Minibinder variants against a SycD/LcrH family chaperone

An arginine stands out among the largely hydrophobic residues of this binding site, its side chain able to donate hydrogen bonds to a binder's backbone. It belongs to the target, a bacterial type III secretion chaperone of the SycD/LcrH family.

Target sequence: MATEPSEFSMDDYKDIVETFLTKGGTLADIRGLSAEDMDVIYSMAFNLYNHGKYKDAEDVFKFLCFMDHMERKFLMGLAACRQMQKNYEGAVQAYSLAAVYDIEDPKAHLHAGDCFLALERYAEAESALAAAIHWAGDKPENKESKDRAQSLLDLLQRKPNEEEKQGV

Starting minibinder, 78 residues: DFQKLMAENLAAAEASKGKYPKKAKKLLLITILITVVNIVGAGDDSEWVQATVKYFNEKLMAEIDKILKAIENGEPDN

Predicted starting complex, target first:
């Protein structure tokens, strides 16, 4: 598998740019990796994550993101790995892009809010949590995310300057 | 900062899509790819990730600059 940059040729990079400009393709498409191949690799990353091997899982999610930059769940996995390693800056960037890919999914907004709280970026946390509540709507599958976002927002708005409460 | 630059590229794509729909689409898609590359590579000291990020940044920023200059010069959409 050609996962290392030293194994990539200049032609691979040209193919990415040209495919992107004409077809909207991905490196996985250029390399002939099927959706099934990508699912196997995704399962490996998820298994590493579930076993607490967050750095190793992150490395696999980075590969997945390079191979398919349009697949939202790879960004969500990357962000979760970074969050568990307390890299909240790197996590919030990935969650925020994932939210742009599907703005109606409240989970990315909620997780970005969690990361902003950990960074003590309270105005941005408030905006992300409000977005999570808004997009969750009244859908039953979103109730857990909505309730958690509302609880965090209530705490933030009641005592916005208490760093100890917002740092957890 | 990188995030501000990417937001400016997205705004330029939106502003130009009426007159330059093909250039605006290219600008949008390239901006998405370079954003993912930089998010993926953030804080990673490994040689292979840094080489990948550097190559994509150099090539994609050059393409963005070409598209923006073509729009400023009024070059027709091909």
């Amino acid at each position: 598998m050609a996962t290392e940059p030293s194994e990539f040729s200049m032609d691979d990079y040209k193919d990415i740019v040209e495919t992107f400009l004409t077809k909207g393709g991905t490196l996985a498409d250029i390399r002939g990796l099927s959706a099934e191949d990508m699912d196997v690799i995704y399962s490996m990353a998820f298994n590493l994550y579930n076993h607490g091997k967050y750095k190793d899982a992150e490395d696999v999610f980075k590969f997945l993101c390079f191979m398919d930059h349009m697949e939202r769940k790879f960004l969500m996995g990357l962000a979760a790995c970074r969050q568990m390693q307390k890299n909240y800056e790197g996590a919030v960037q990935a969650y925020s892009l994932a939210a742009v890919y599907d703005i109606e999914d409240p989970k990315a907004h909620l997780h970005a809010g969690d990361c902003f709280l950990a960074l003590e970026r309270y105005a941005e946390a408030e905006s992300a949590l409000a977005a999570a509540i808004h997009w969750a709507g009244d859908k039953p599958e979103n109730k857990e995310s909505k309730d958690r976002a509302q609880s965090l927002l209530d705490l933030l708005q009641r005592k916005p300057n208490e760093e100890e409460k917002q740092g957890v | 900062d990188f995030q501000k630059l990417m937001a400016e590229n997205l705004a330029a794509a939106e502003a130009s899509k009426g007159k330059y729909p093909k250039k605006a689409k290219k600008l949008l898609l390239i901006t998405i790819l370079i954003t993912v590359v930089n998010i993926v590579g953030a804080g990673d000291d490994s040689e292979w990730v840094q080489a990948t990020v550097k190559y994509f940044n150099e090539k994609l920023m050059a393409e963005i600059d070409k598209i923006l200059k073509a729009i400023e010069n009024g070059e027709p959409d091909n």

All structures and binding effects here are computed predictions, and none is an experimental measurement.

In the starting design, binder helix 2 runs from target F20 and L21, past H69 and L97, to that arginine, R82. Helix 3 lies against target M10, Y13, I16 and F66. Each candidate mutates the binder and is ranked against the baseline, the best design so far.

The K26→R variant is predicted to leave the binder about as able to bind the target as before. K26, in helix 2, rests against target L21, which the arginine only grazes. The positive charge is preserved, and the fuller contact appears to matter little. The baseline keeps K26.

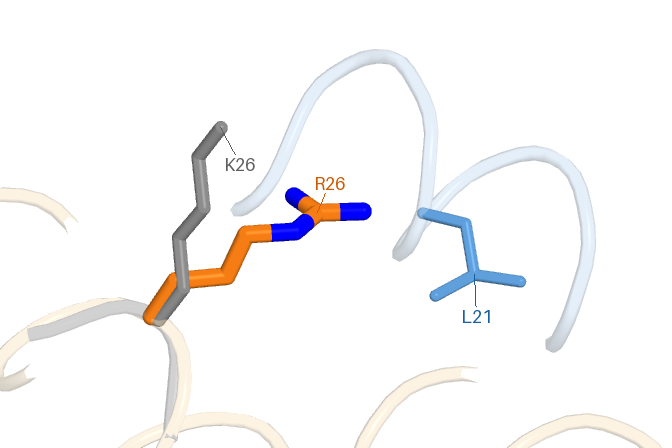
K26→R beside target L21, with the old binder laid onto the new pose, the old side chain gray, the new one orange and the target blue. Throughout, dashed lines are the polar contacts of just the one model drawn; the text goes by what most predictions agree on, which may be fewer bonds.

If we introduce I39→Y, we can expect looser binding. I39, in helix 2, sits against target Q93, A94 and L97 while its backbone hydrogen-bonds to R82. The tyrosine variant cannot be placed reliably, so it is only an inference that the large ring and its hydroxyl suit this spot poorly. I39 stays.

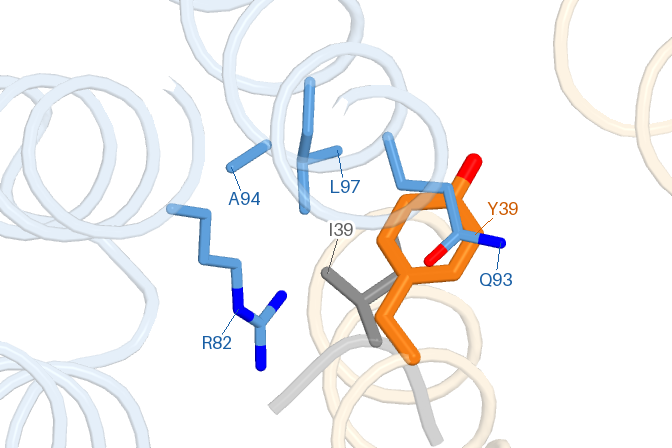
I39→Y with target R82, Q93, A94 and L97.

Introducing T52→G increases the binder's predicted affinity. T52, in helix 3, leans on target F66, whereas glycine just brushes Y13. One turn away, binder W48 gains contacts with target E7 and F8 and a backbone hydrogen bond to Y13. Glycine usually costs helix stability, but removing the side chain may let its neighbors settle closer to the target. This candidate becomes the baseline.

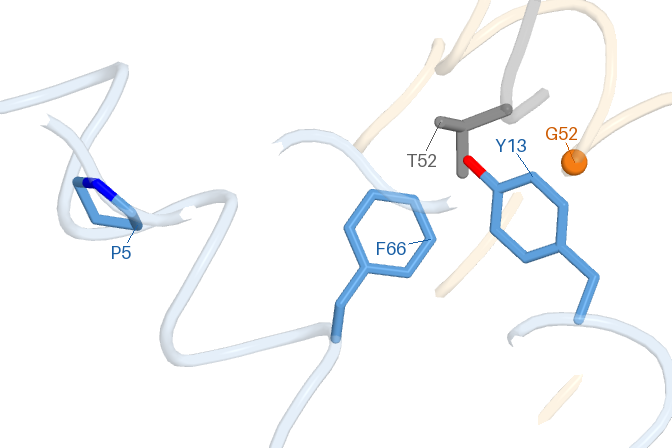
T52→G with target P5, Y13 and F66.

The modelled affinity with I32→R roughly equals that of the baseline. I32, in helix 2, touches target M70 and Y101. Arginine keeps only Y101, while binder M6 picks up target L97. The arginine's long hydrocarbon stem may stand in for isoleucine against the ring. The mutation is not kept.

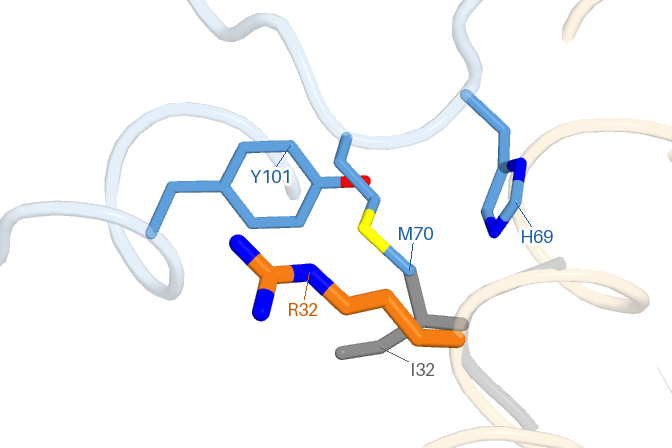
I32→R with target H69, M70 and Y101.

Versus the baseline, the L33→Y variant is predicted to be the weaker binder. Both side chains meet target F20 and H69 from the middle of helix 2. With tyrosine, however, binder L29 loses target F20, although binder K59 gains target V17. The bulkier ring may disturb the fit around F20, and L33 is retained.

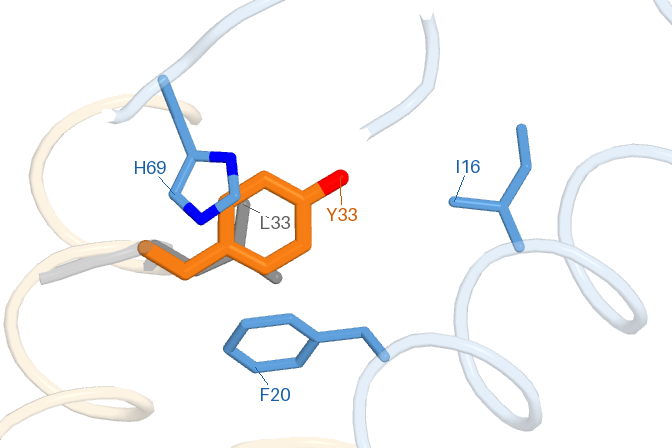
L33→Y with target I16, F20 and H69.

With I39→D, the binder's predicted hold on the target loosens greatly. No dependable structure shows what replaces the isoleucine's contacts with target Q93, A94 and L97. Burying a carboxylate there would probably be costly. Since tyrosine also does worse, the position seems to prefer a moderately sized aliphatic side chain, and the baseline is unchanged.

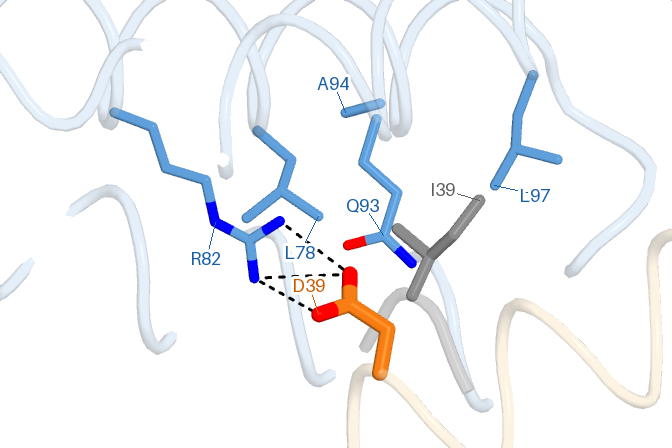
I39→D with target L78, R82, Q93, A94 and L97.

The variant combining L28→R and W48→M is predicted to leave the binder better able to bind. L28, in helix 2, has no lasting target contact, but arginine reaches the backbone of target V100 with a hydrogen bond. In helix 3, W48 contacts target E7, F8 and F66 and has a backbone hydrogen bond to Y13, while the more flexible methionine lies against S9, M10 and Y13.

Elsewhere, binder L10 gains target V100, and binder V49 gains target P5 and S6. Binder L29 loses target F20, and binder V40 loses target F66 and its backbone bond to R82. Either mutation or both could account for the improvement, and both enter the baseline.

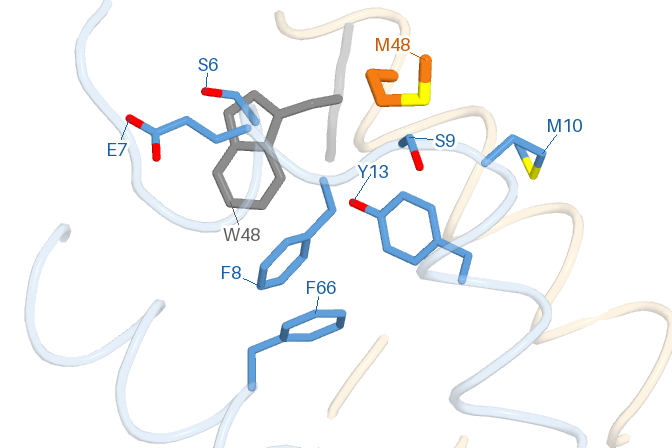
W48→M with target S6, E7, F8, S9, M10, Y13 and F66.

If we introduce I32→M, the computed result is looser binding. Methionine meets target Y101 as isoleucine does, so the local contact does not explain the drop. Binder V40 regains target F66 and R82, but binder Q3 loses target Q93, and binder L10 and R28 both lose target V100. Arginine is tolerated here on an earlier baseline, so this wider shift seems a likelier cause than a strict need for isoleucine. I32 stays.

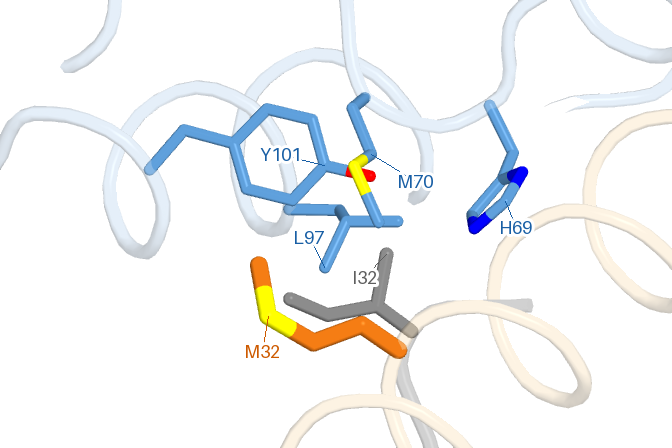
I32→M with target H69, M70, L97 and Y101.

Introducing L29→V together with K59→Y sharply decreases predicted affinity. In the baseline, L29 of helix 2 touches target M70, and K59 of helix 3 touches target V17. The variant has no trustworthy pose. Valine's shorter reach or tyrosine's bulk could be responsible, but their effects cannot be separated. Neither is carried forward.

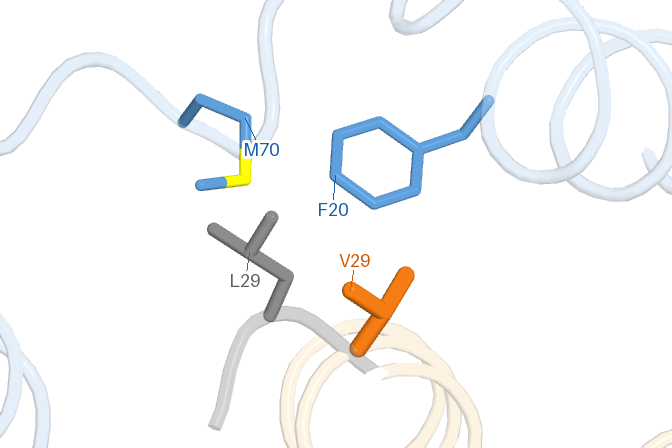
L29→V with target F20 and M70.

The predicted affinity conferred by Q3→E trails that of the baseline. Q3, in helix 1, lies against target Q93, which glutamate hardly reaches. Binder M48 and Y55 also lose target Y13, while binder V40 gains target P5. Glutamine and glutamate are similar in shape, so the added charge is a plausible cause. Q3 is retained.

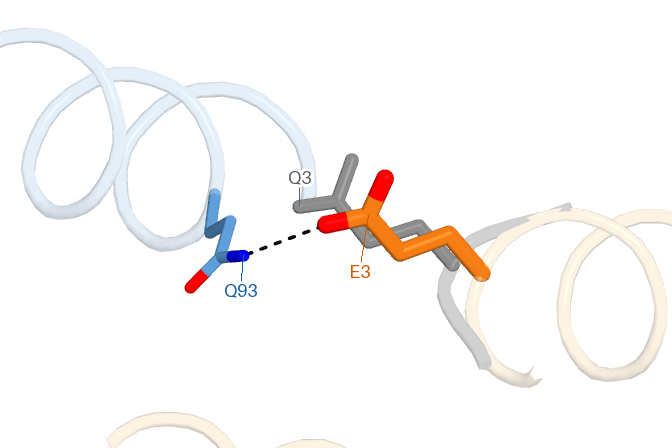
Q3→E with target Q93.

Versus the baseline, the S46→E variant is expected to be about as good a binder. Either residue at this loop position only skims target S6, which may be why a charge is tolerated. Binder M48 loses target S9 at no evident cost. The baseline keeps S46.

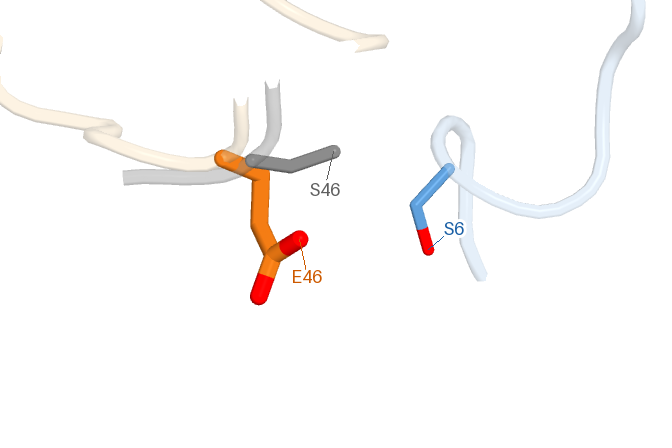
S46→E with target S6.

With F56→V, the binder's modelled hold on the target tightens greatly. F56, in helix 3, spreads over target Y13, I16, V17 and F66, while valine touches only Y13 and V17. Helix 2 now makes new contacts, with binder L29, L33 and V37 reaching target F20, I16 and Y13 respectively, though binder M48 loses Y13. The phenyl ring may have been propping the surfaces apart, so that a smaller hydrophobic residue lets both helices fit. This candidate becomes the baseline.

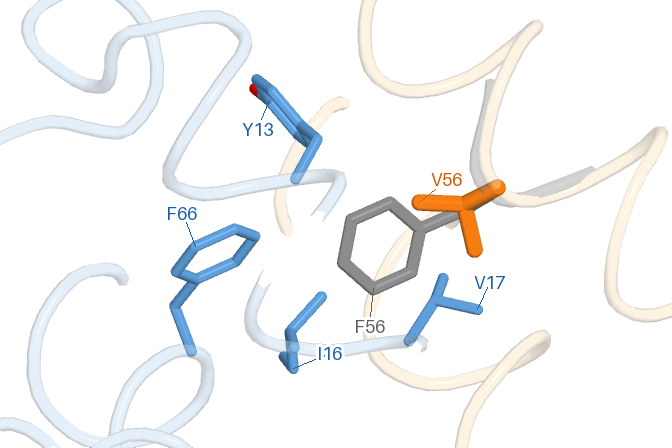
F56→V with target Y13, I16, V17 and F66.

The I30→T variant is predicted to leave the binder about equally able to bind. Threonine, branched like isoleucine, keeps this helix 2 position against target F20, perhaps through its methyl group. Binder V37 loses target Y13 and binder L60 loses target V17, without a clear penalty. I30 stays.

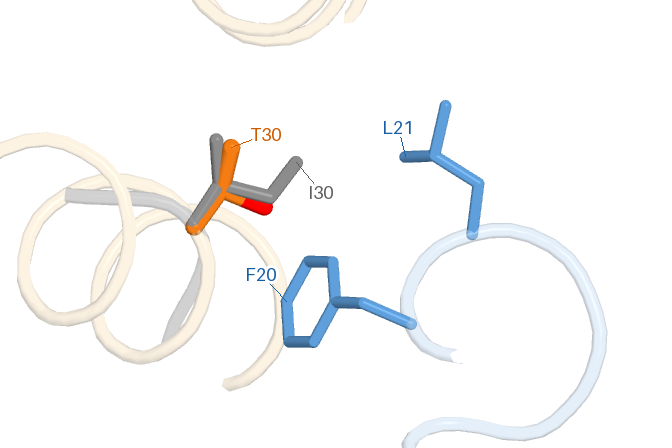
I30→T with target F20 and L21.

If we introduce L29→R, we can expect binding to hold steady. Leucine contacts target F20 and M70. Arginine keeps F20 and trades M70 for a hydrogen bond to the backbone of target G24, apparently an even exchange. The mutation is not kept.

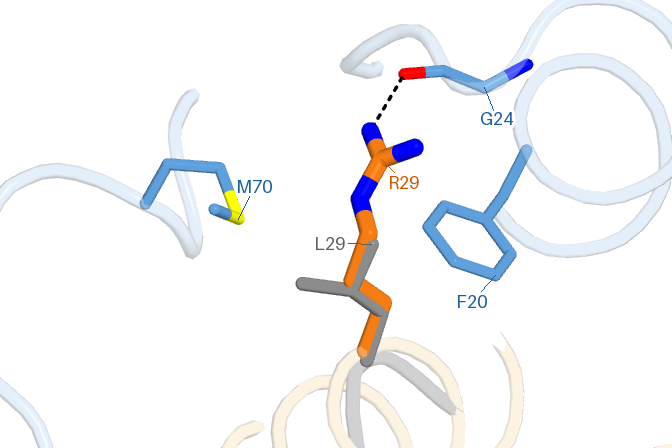
L29→R with target F20, G24 and M70.

The computed affinity with A51→E about matches that of the baseline. Alanine and glutamate both make only glancing contact with target M10, suggesting that this helix 3 position lies at the rim, where a charge can stay in water. A51 is retained.

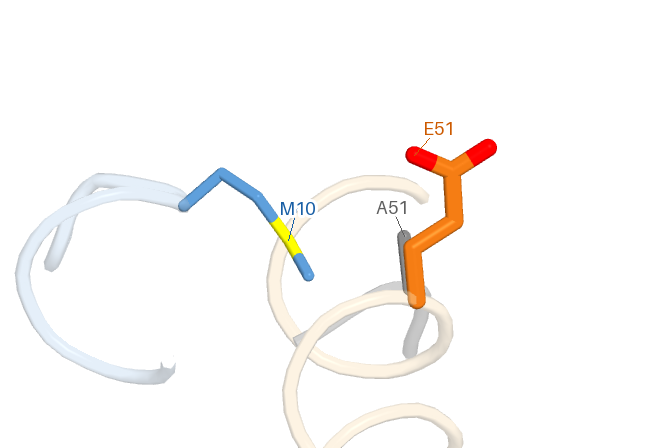
A51→E with target M10.

The best design of the series carries L28→R, W48→M, T52→G and F56→V. It is predicted to bind far better than the starting design, and its interface is modelled with confidence.

Final sequence: DFQKLMAENLAAAEASKGKYPKKAKKLRLITILITVVNIVGAGDDSEMVQAGVKYVNEKLMAEIDKILKAIENGEPDN

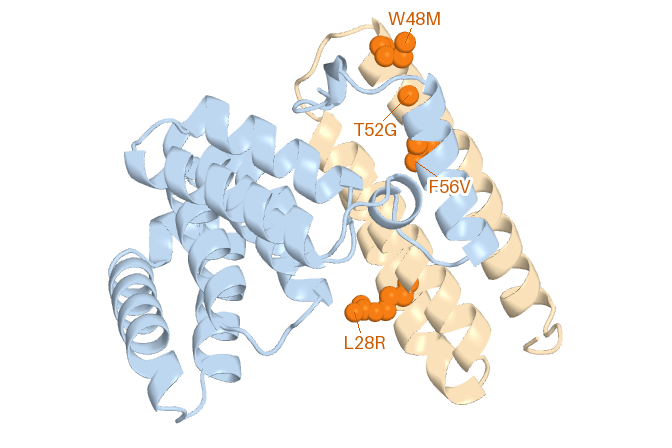
The whole final complex, with the target pale blue, the binder pale orange and the side chains that differ from the start as orange spheres.

The predictions favor a binder that presents an aliphatic face along helix 2. Binder L33, V36 and V37 cover the target surface formed by Y13, I16, F20, C65, F66 and H69. Binder I39 fits against target Q93, A94 and L97 and offers its backbone to R82. In helix 3, binder Y55, V56, K59 and L60 gather around target V17, and small residues are preferred at two places, glycine at 52 and especially valine at 56. Binder R28, bonded to the backbone of target V100, and binder M48, against target S9 and M10, are supported only as a pair.

Binder positions 26, 29, 30, 32, 46 and 51 each accept the polar or charged replacement tried, with no predicted gain. The predictions argue against tyrosine at 33 or 39, phenylalanine at 56, methionine at 32 and glutamate at 3. They weigh heavily against aspartate at 39 and against valine at 29 combined with tyrosine at 59.